# Mutating an antibody Fv against Imm1

A tryptophan on a β-strand, touched by both antibody chains, is the landmark of this site on the bacterial immunity protein Imm1. The structures and binding effects described here are all computed, and none has been measured.

Target sequence: MDRYQEIWVEGPNDQSLCALINGEVGWLMYLRHKGDTGFSSRNPDYVGAADAEIDYMLNNGQQDWYPASWALPLTLVNQALDYFRSTGTVPPFITWHDDSGD

Starting Fv: VH: QVQLQESGPGLVKPSETLSLTCTVSGYSINSAYRWGWIRQPPGKGLEWIGSILSEDSTNYNPSLKTRVTISVDTSKNQFSLKLSSVTAADTAVYYCARRRFKPPSRDGPSHPAFDIWGQGTMVTVSS VL: QSALTQPPSASGSPGQSVTISCTGTSSDVGSGNFVSWYQQHPGKAPKLMIYEDSIRASGVPDRFSGSKSGNTASLTVSGLQAEDEADYYCSSILRGNTTVFGGGTKLTVL

Numbering runs sequentially along each chain, and antibody residues are always marked heavy or light. That tryptophan is target W65: light R95 and N97 rest against it, while heavy R34 hydrogen-bonds to its backbone. The long CDR-H3 covers target W8, W27, M29 and Y66. Each mutant is built on and compared with the current lead, initially the starting Fv.

## Heavy L53V/K102I

Predicted affinity is about the same, so the starting Fv stays. In CDR-H3, heavy I102 exchanges the lysine's contacts, including a salt bridge to target D99, for packing against target W27. The new hydrophobic contact may offset the lost charge pair. Heavy V53 still meets target W70.

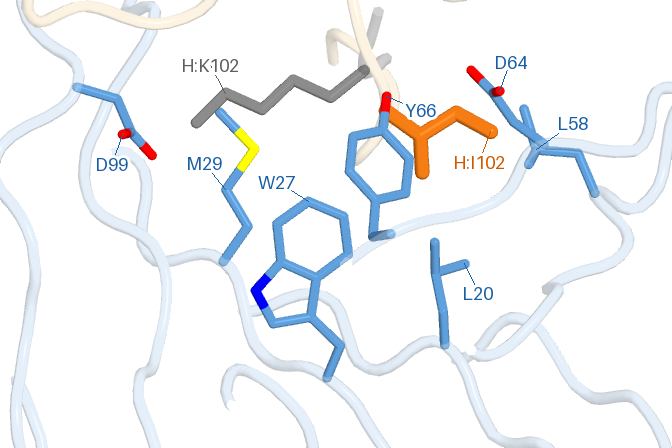
Heavy K102I near target W27, M29 and D99, with the old side chain gray, the new one orange and target residues blue. Here and below, any dashes link polar atoms that lie close in one sampled model; the text follows the consensus of the predictions, so the two can differ.

## Heavy F101L/D107S, light L94G

This combination is predicted to be damaging. Heavy L101 holds on to target Y66 but loses W27, suggesting that this aromatic patch prefers a ring. Heavy S107 gains contacts with target K34 and G35, while light position 94 remains peripheral.

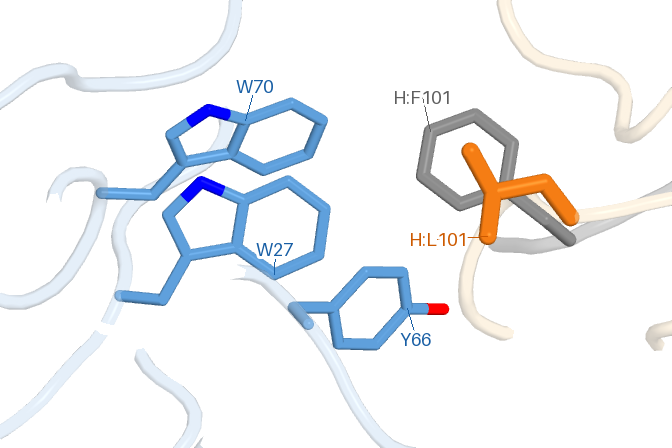
Heavy F101L beside target W27, Y66 and W70.

## Heavy P104T/R106P/S110Y

Predicted affinity is higher, and this mutant becomes the current lead. Heavy T104 retains the backbone hydrogen bond to target G35 and settles against the G35–T37 loop. Heavy Y110 reaches much farther than serine, lying against target L58, Q62 and D64 and hydrogen-bonding to D64. These gains apparently outweigh the salt bridge to target E10 that heavy P106 cannot make.

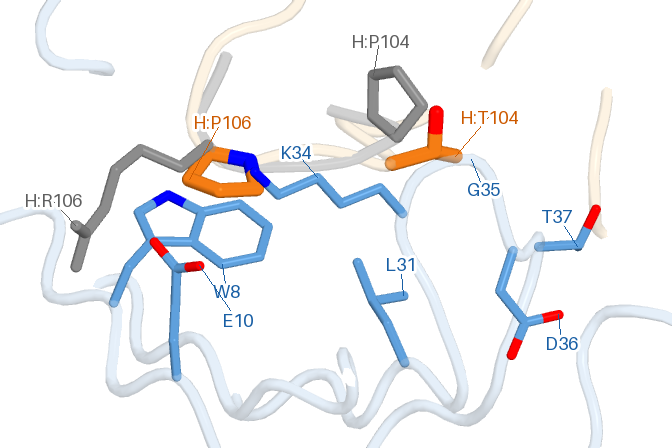
Heavy P104T/R106P with target W8, E10 and K34–T37.

## Heavy P112N, light I55Y/R95S

These mutations are predicted to be advantageous and are carried forward. The contacts do not explain why. Heavy N112 eases away from target Q62, light Y55 has no lasting partner, and light S95 touches target W65 as the arginine did. Heavy Y110 also lets go of target D64.

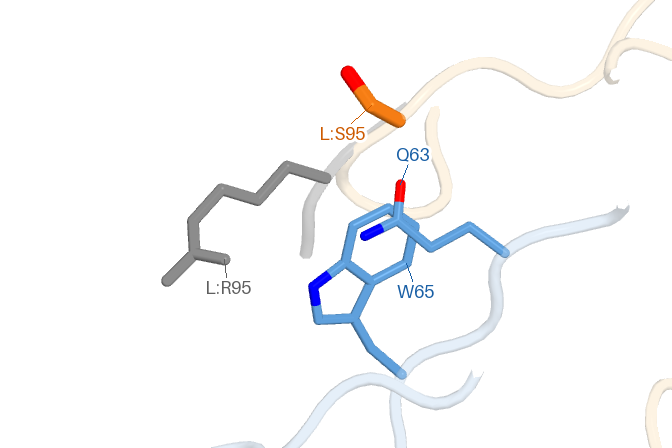
Light R95S beside target Q63 and W65.

## Heavy D56G/P106R

Predicted affinity is higher again, giving a new lead. Restored heavy R106 lies against target W8 and recovers the salt bridge to E10. In CDR-H2, heavy G56 gives up contact with target A50, while neighboring heavy E55 pairs with target R42. The two charge pairs plausibly help, though neither mutation is tested alone.

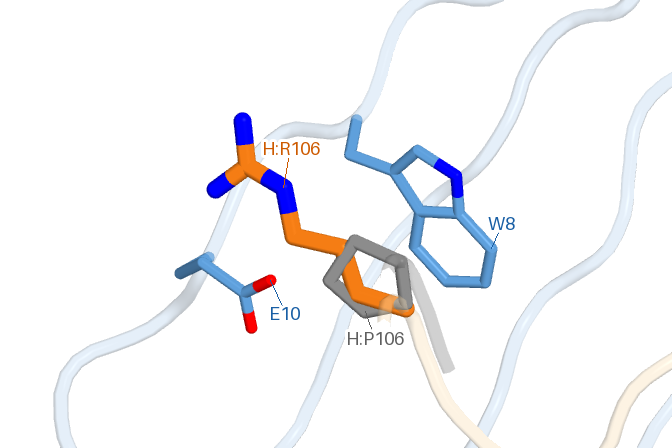
Heavy P106R with target W8 and E10.

## Light G30S/T99V

The pair is predicted to be advantageous and joins the current lead. Neither position, in CDR-L1 and CDR-L3 respectively, makes a steady target contact before or after. An effect on loop shape is possible, but the contacts offer no explanation.

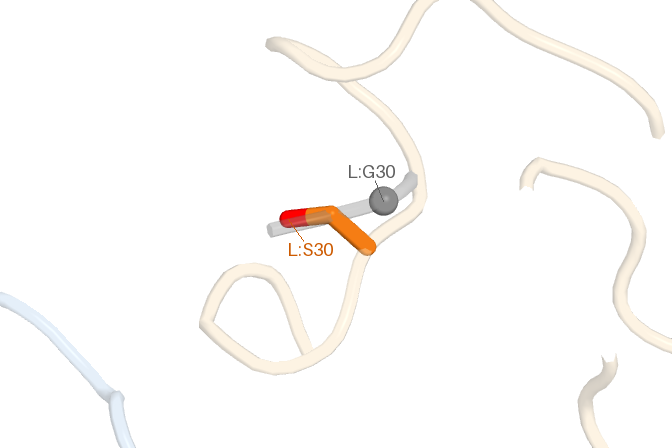
Light G30S, with no target residue near enough to draw.

## Heavy S57I/T104Q/R106V

Here predicted affinity is lower, and the lead is unchanged. Heavy V106 still touches target W8 but has no charge to offer E10, and heavy Q104 loses packing against target D36. These losses seem to outweigh the gains, which include heavy I57 against target P67 and a salt bridge from heavy R34 to target E53.

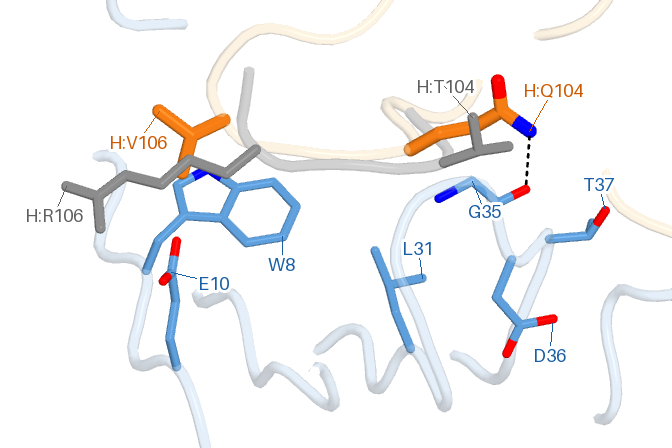
Heavy T104Q/R106V near target W8, E10, G35 and D36.

## Heavy D107G, light G32Y

The two mutations are predicted to be tolerated, with no clear gain, and are not kept. Neither new residue engages the target steadily. Nearby, light S95 and N97 each lose an interaction with target W65, while light I93 picks up W65 and light N33 bonds to target Q63. The exchange looks roughly even.

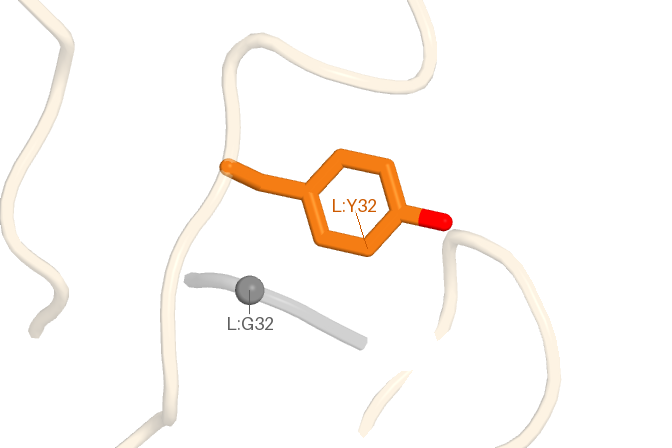
Light G32Y, with the old binder overlaid on the new pose and no target residue near enough to draw.

## Heavy Y27L/S105V, light G32A

This mutant has lower predicted affinity. In the current lead, heavy Y27 of CDR-H1 hydrogen-bonds to the backbone of G101 in the target's C-terminal tail. Leucine keeps the packing without that bond, and heavy N30 loses its bond to target H97. Heavy V105 and light A32 contact much what their predecessors did, so a looser hold on the tail is the likelier cause.

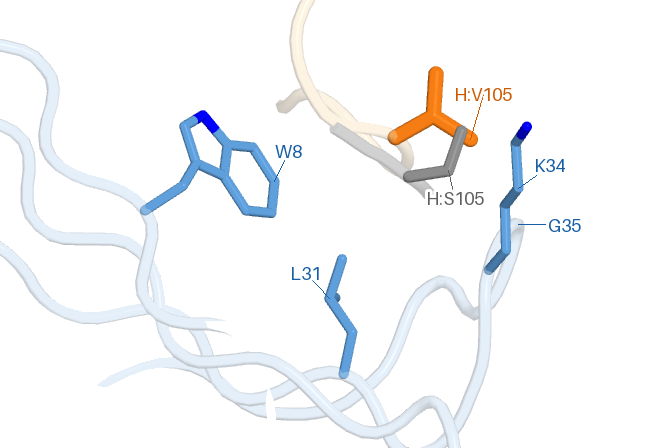
Heavy S105V among target W8, L31, K34 and G35.

## Heavy S31H/R106A, light S31P

Predicted affinity is far lower. Heavy H31 finds target T37 and S100, but heavy Y27 and S28 lose their bonds to target G101. Heavy A106 also forfeits the salt bridge to target E10, while light P31 stays at the fringe. A new pairing of heavy D107 with target K34 apparently cannot cover losses in two regions.

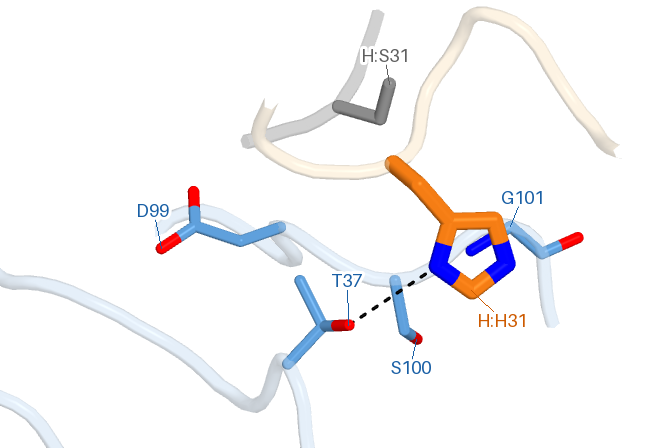
Heavy S31H near target T37 and D99–G101.

## Heavy A32H/Y110W

These larger side chains are predicted to be damaging together. Heavy H32 adds contacts with target T37 and D99, and heavy W110 spreads over target L20, M29 and L58. However, the tyrosine's hydrogen bond to target E6 disappears, and heavy P103 comes off target M29. The extra bulk may disturb the existing fit.

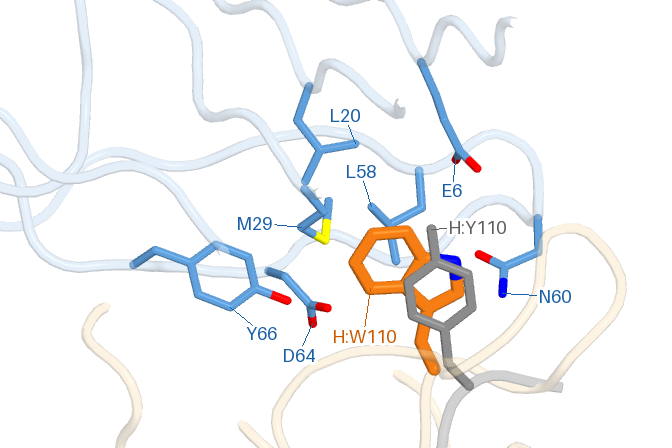
Heavy Y110W with target E6, L20, M29 and L58.

## Heavy Y27S/N59H/D107L

The result is lower predicted affinity. Heavy S27 scarcely reaches target G101, and heavy N30 loses target H97, again suggesting a weakened hold on the tail. Two light-chain interactions with target W65 also go. Heavy H59 does gain a hydrogen bond to target E53, while heavy L107 finds no partner.

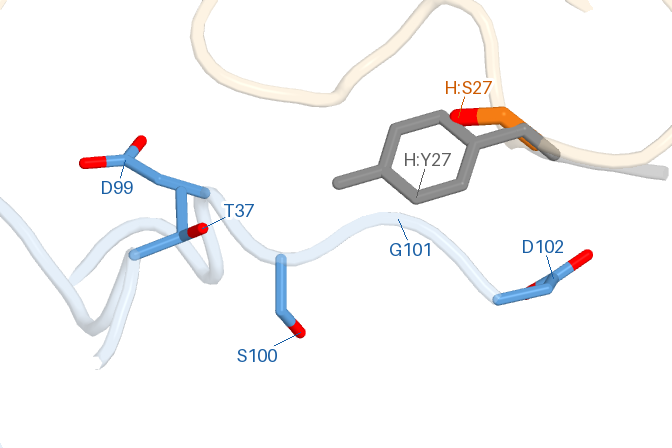
Heavy Y27S near target T37 and D99–D102.

## Heavy Y27R/R34L, light L94M

This set is predicted to be severely damaging. Heavy L34 has no side-chain donor for the backbone of target W65 and leaves the interface. Heavy R27 bonds to target S100 instead of G101, and heavy-chain bonds to target H97 and F39 vanish. Light M94 only grazes W65, as leucine did, so the heavy mutations are the likelier culprits.

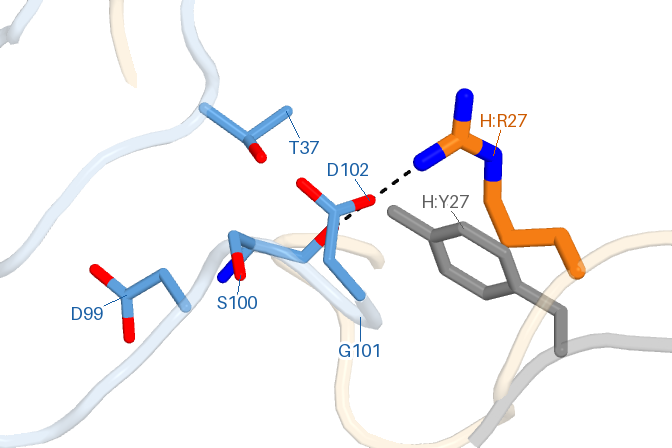
Heavy Y27R beside target T37 and D99–D102.

## Heavy A32G/T104Q/Y110S

Predicted affinity is lower than the current lead's. Heavy G32 and Q104 preserve their backbone bonds to target D99 and G35. Heavy S110 bonds to target Q62 but gives up both E6 and L58, which suggests that the tyrosine's reach matters.

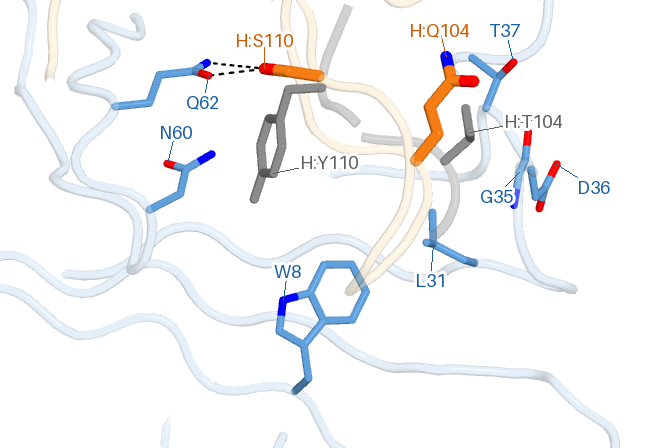
Heavy T104Q/Y110S with target G35–T37, N60 and Q62.

## Heavy Y27Q/R34N/R106I

With these three, predicted affinity is much lower. Heavy Q27 no longer holds target G101, heavy N34 loses the W65 backbone, and heavy I106 keeps target W8 without pairing with E10. The costs cannot be separated, but polarity alone appears insufficient at heavy positions 27 and 34.

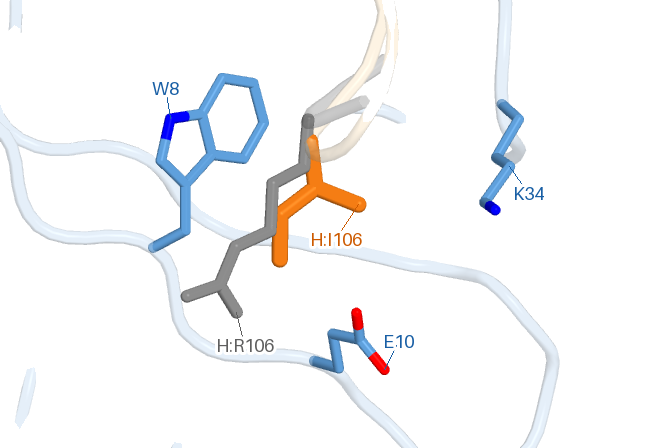
Heavy R106I near target W8, E10 and K34.

## Heavy A32Q/D107E

The pair is predicted to be strongly damaging. Heavy Q32 leans on target T37 and loses the alanine's backbone bond to D99. Heavy Y27, S28 and N30 lose their bonds to target G101 and H97 as well. Since heavy E107 merely brushes target K34, the likely cause is glutamine disrupting how CDR-H1 lies along the tail.

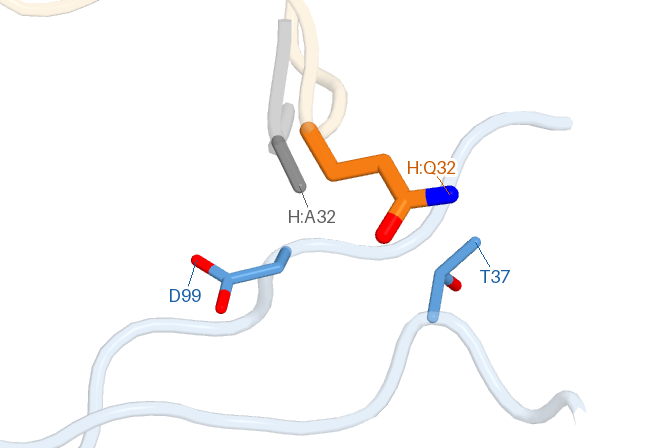
Heavy A32Q with target T37 and D99.

## What Imm1 wants from a binder

The best design is the lead reached with light G30S/T99V, whose predicted affinity is far higher than the starting Fv's. In all, it carries heavy D56G/P104T/S110Y/P112N and light G30S/I55Y/R95S/T99V.

Final Fv: VH: QVQLQESGPGLVKPSETLSLTCTVSGYSINSAYRWGWIRQPPGKGLEWIGSILSEGSTNYNPSLKTRVTISVDTSKNQFSLKLSSVTAADTAVYYCARRRFKPTSRDGPYHNAFDIWGQGTMVTVSS VL: QSALTQPPSASGSPGQSVTISCTGTSSDVSSGNFVSWYQQHPGKAPKLMIYEDSYRASGVPDRFSGSKSGNTASLTVSGLQAEDEADYYCSSILSGNTVVFGGGTKLTVL

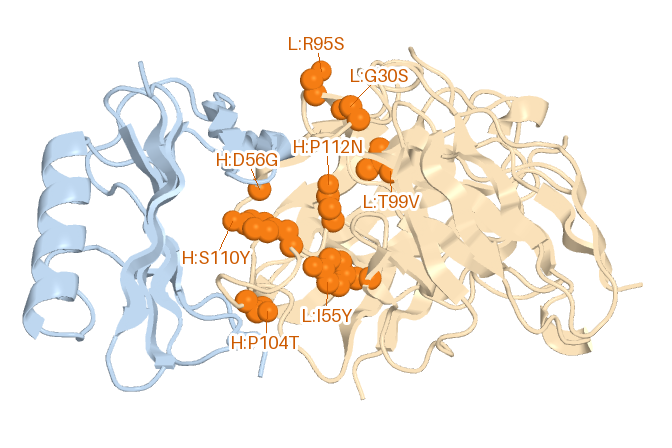
The final complex, with the target pale blue, the binder pale orange and side chains that differ from the start as orange spheres.

Because the mutations come in groups, preferences at single positions are inferences. The predictions favor a CDR-H3 that combines hydrophobic packing with polar partners for the target's acidic residues. Aromatic heavy F101 covers target W27, Y66 and W70, and compact heavy T104 fits against the G35 loop. Heavy R106 serves both target W8 and E10, much as heavy Y110 serves target L58 and E6. Heavy K102 pairs with target D99, although isoleucine appears tolerated there.

In CDR-H1, the predictions favor heavy Y27 and a small heavy A32 along the target's tail, with the long donor side chain of heavy R34 reaching the backbone of target W65. Light S95 and N97 flank that tryptophan, and acidic heavy E55 complements target R42.

The predictions argue against replacing heavy Y27, R34 or Y110, enlarging heavy A32, or removing the charge of heavy R106 without gains elsewhere. Extra contacts seldom make up for losing these hydrogen bonds and charge pairs.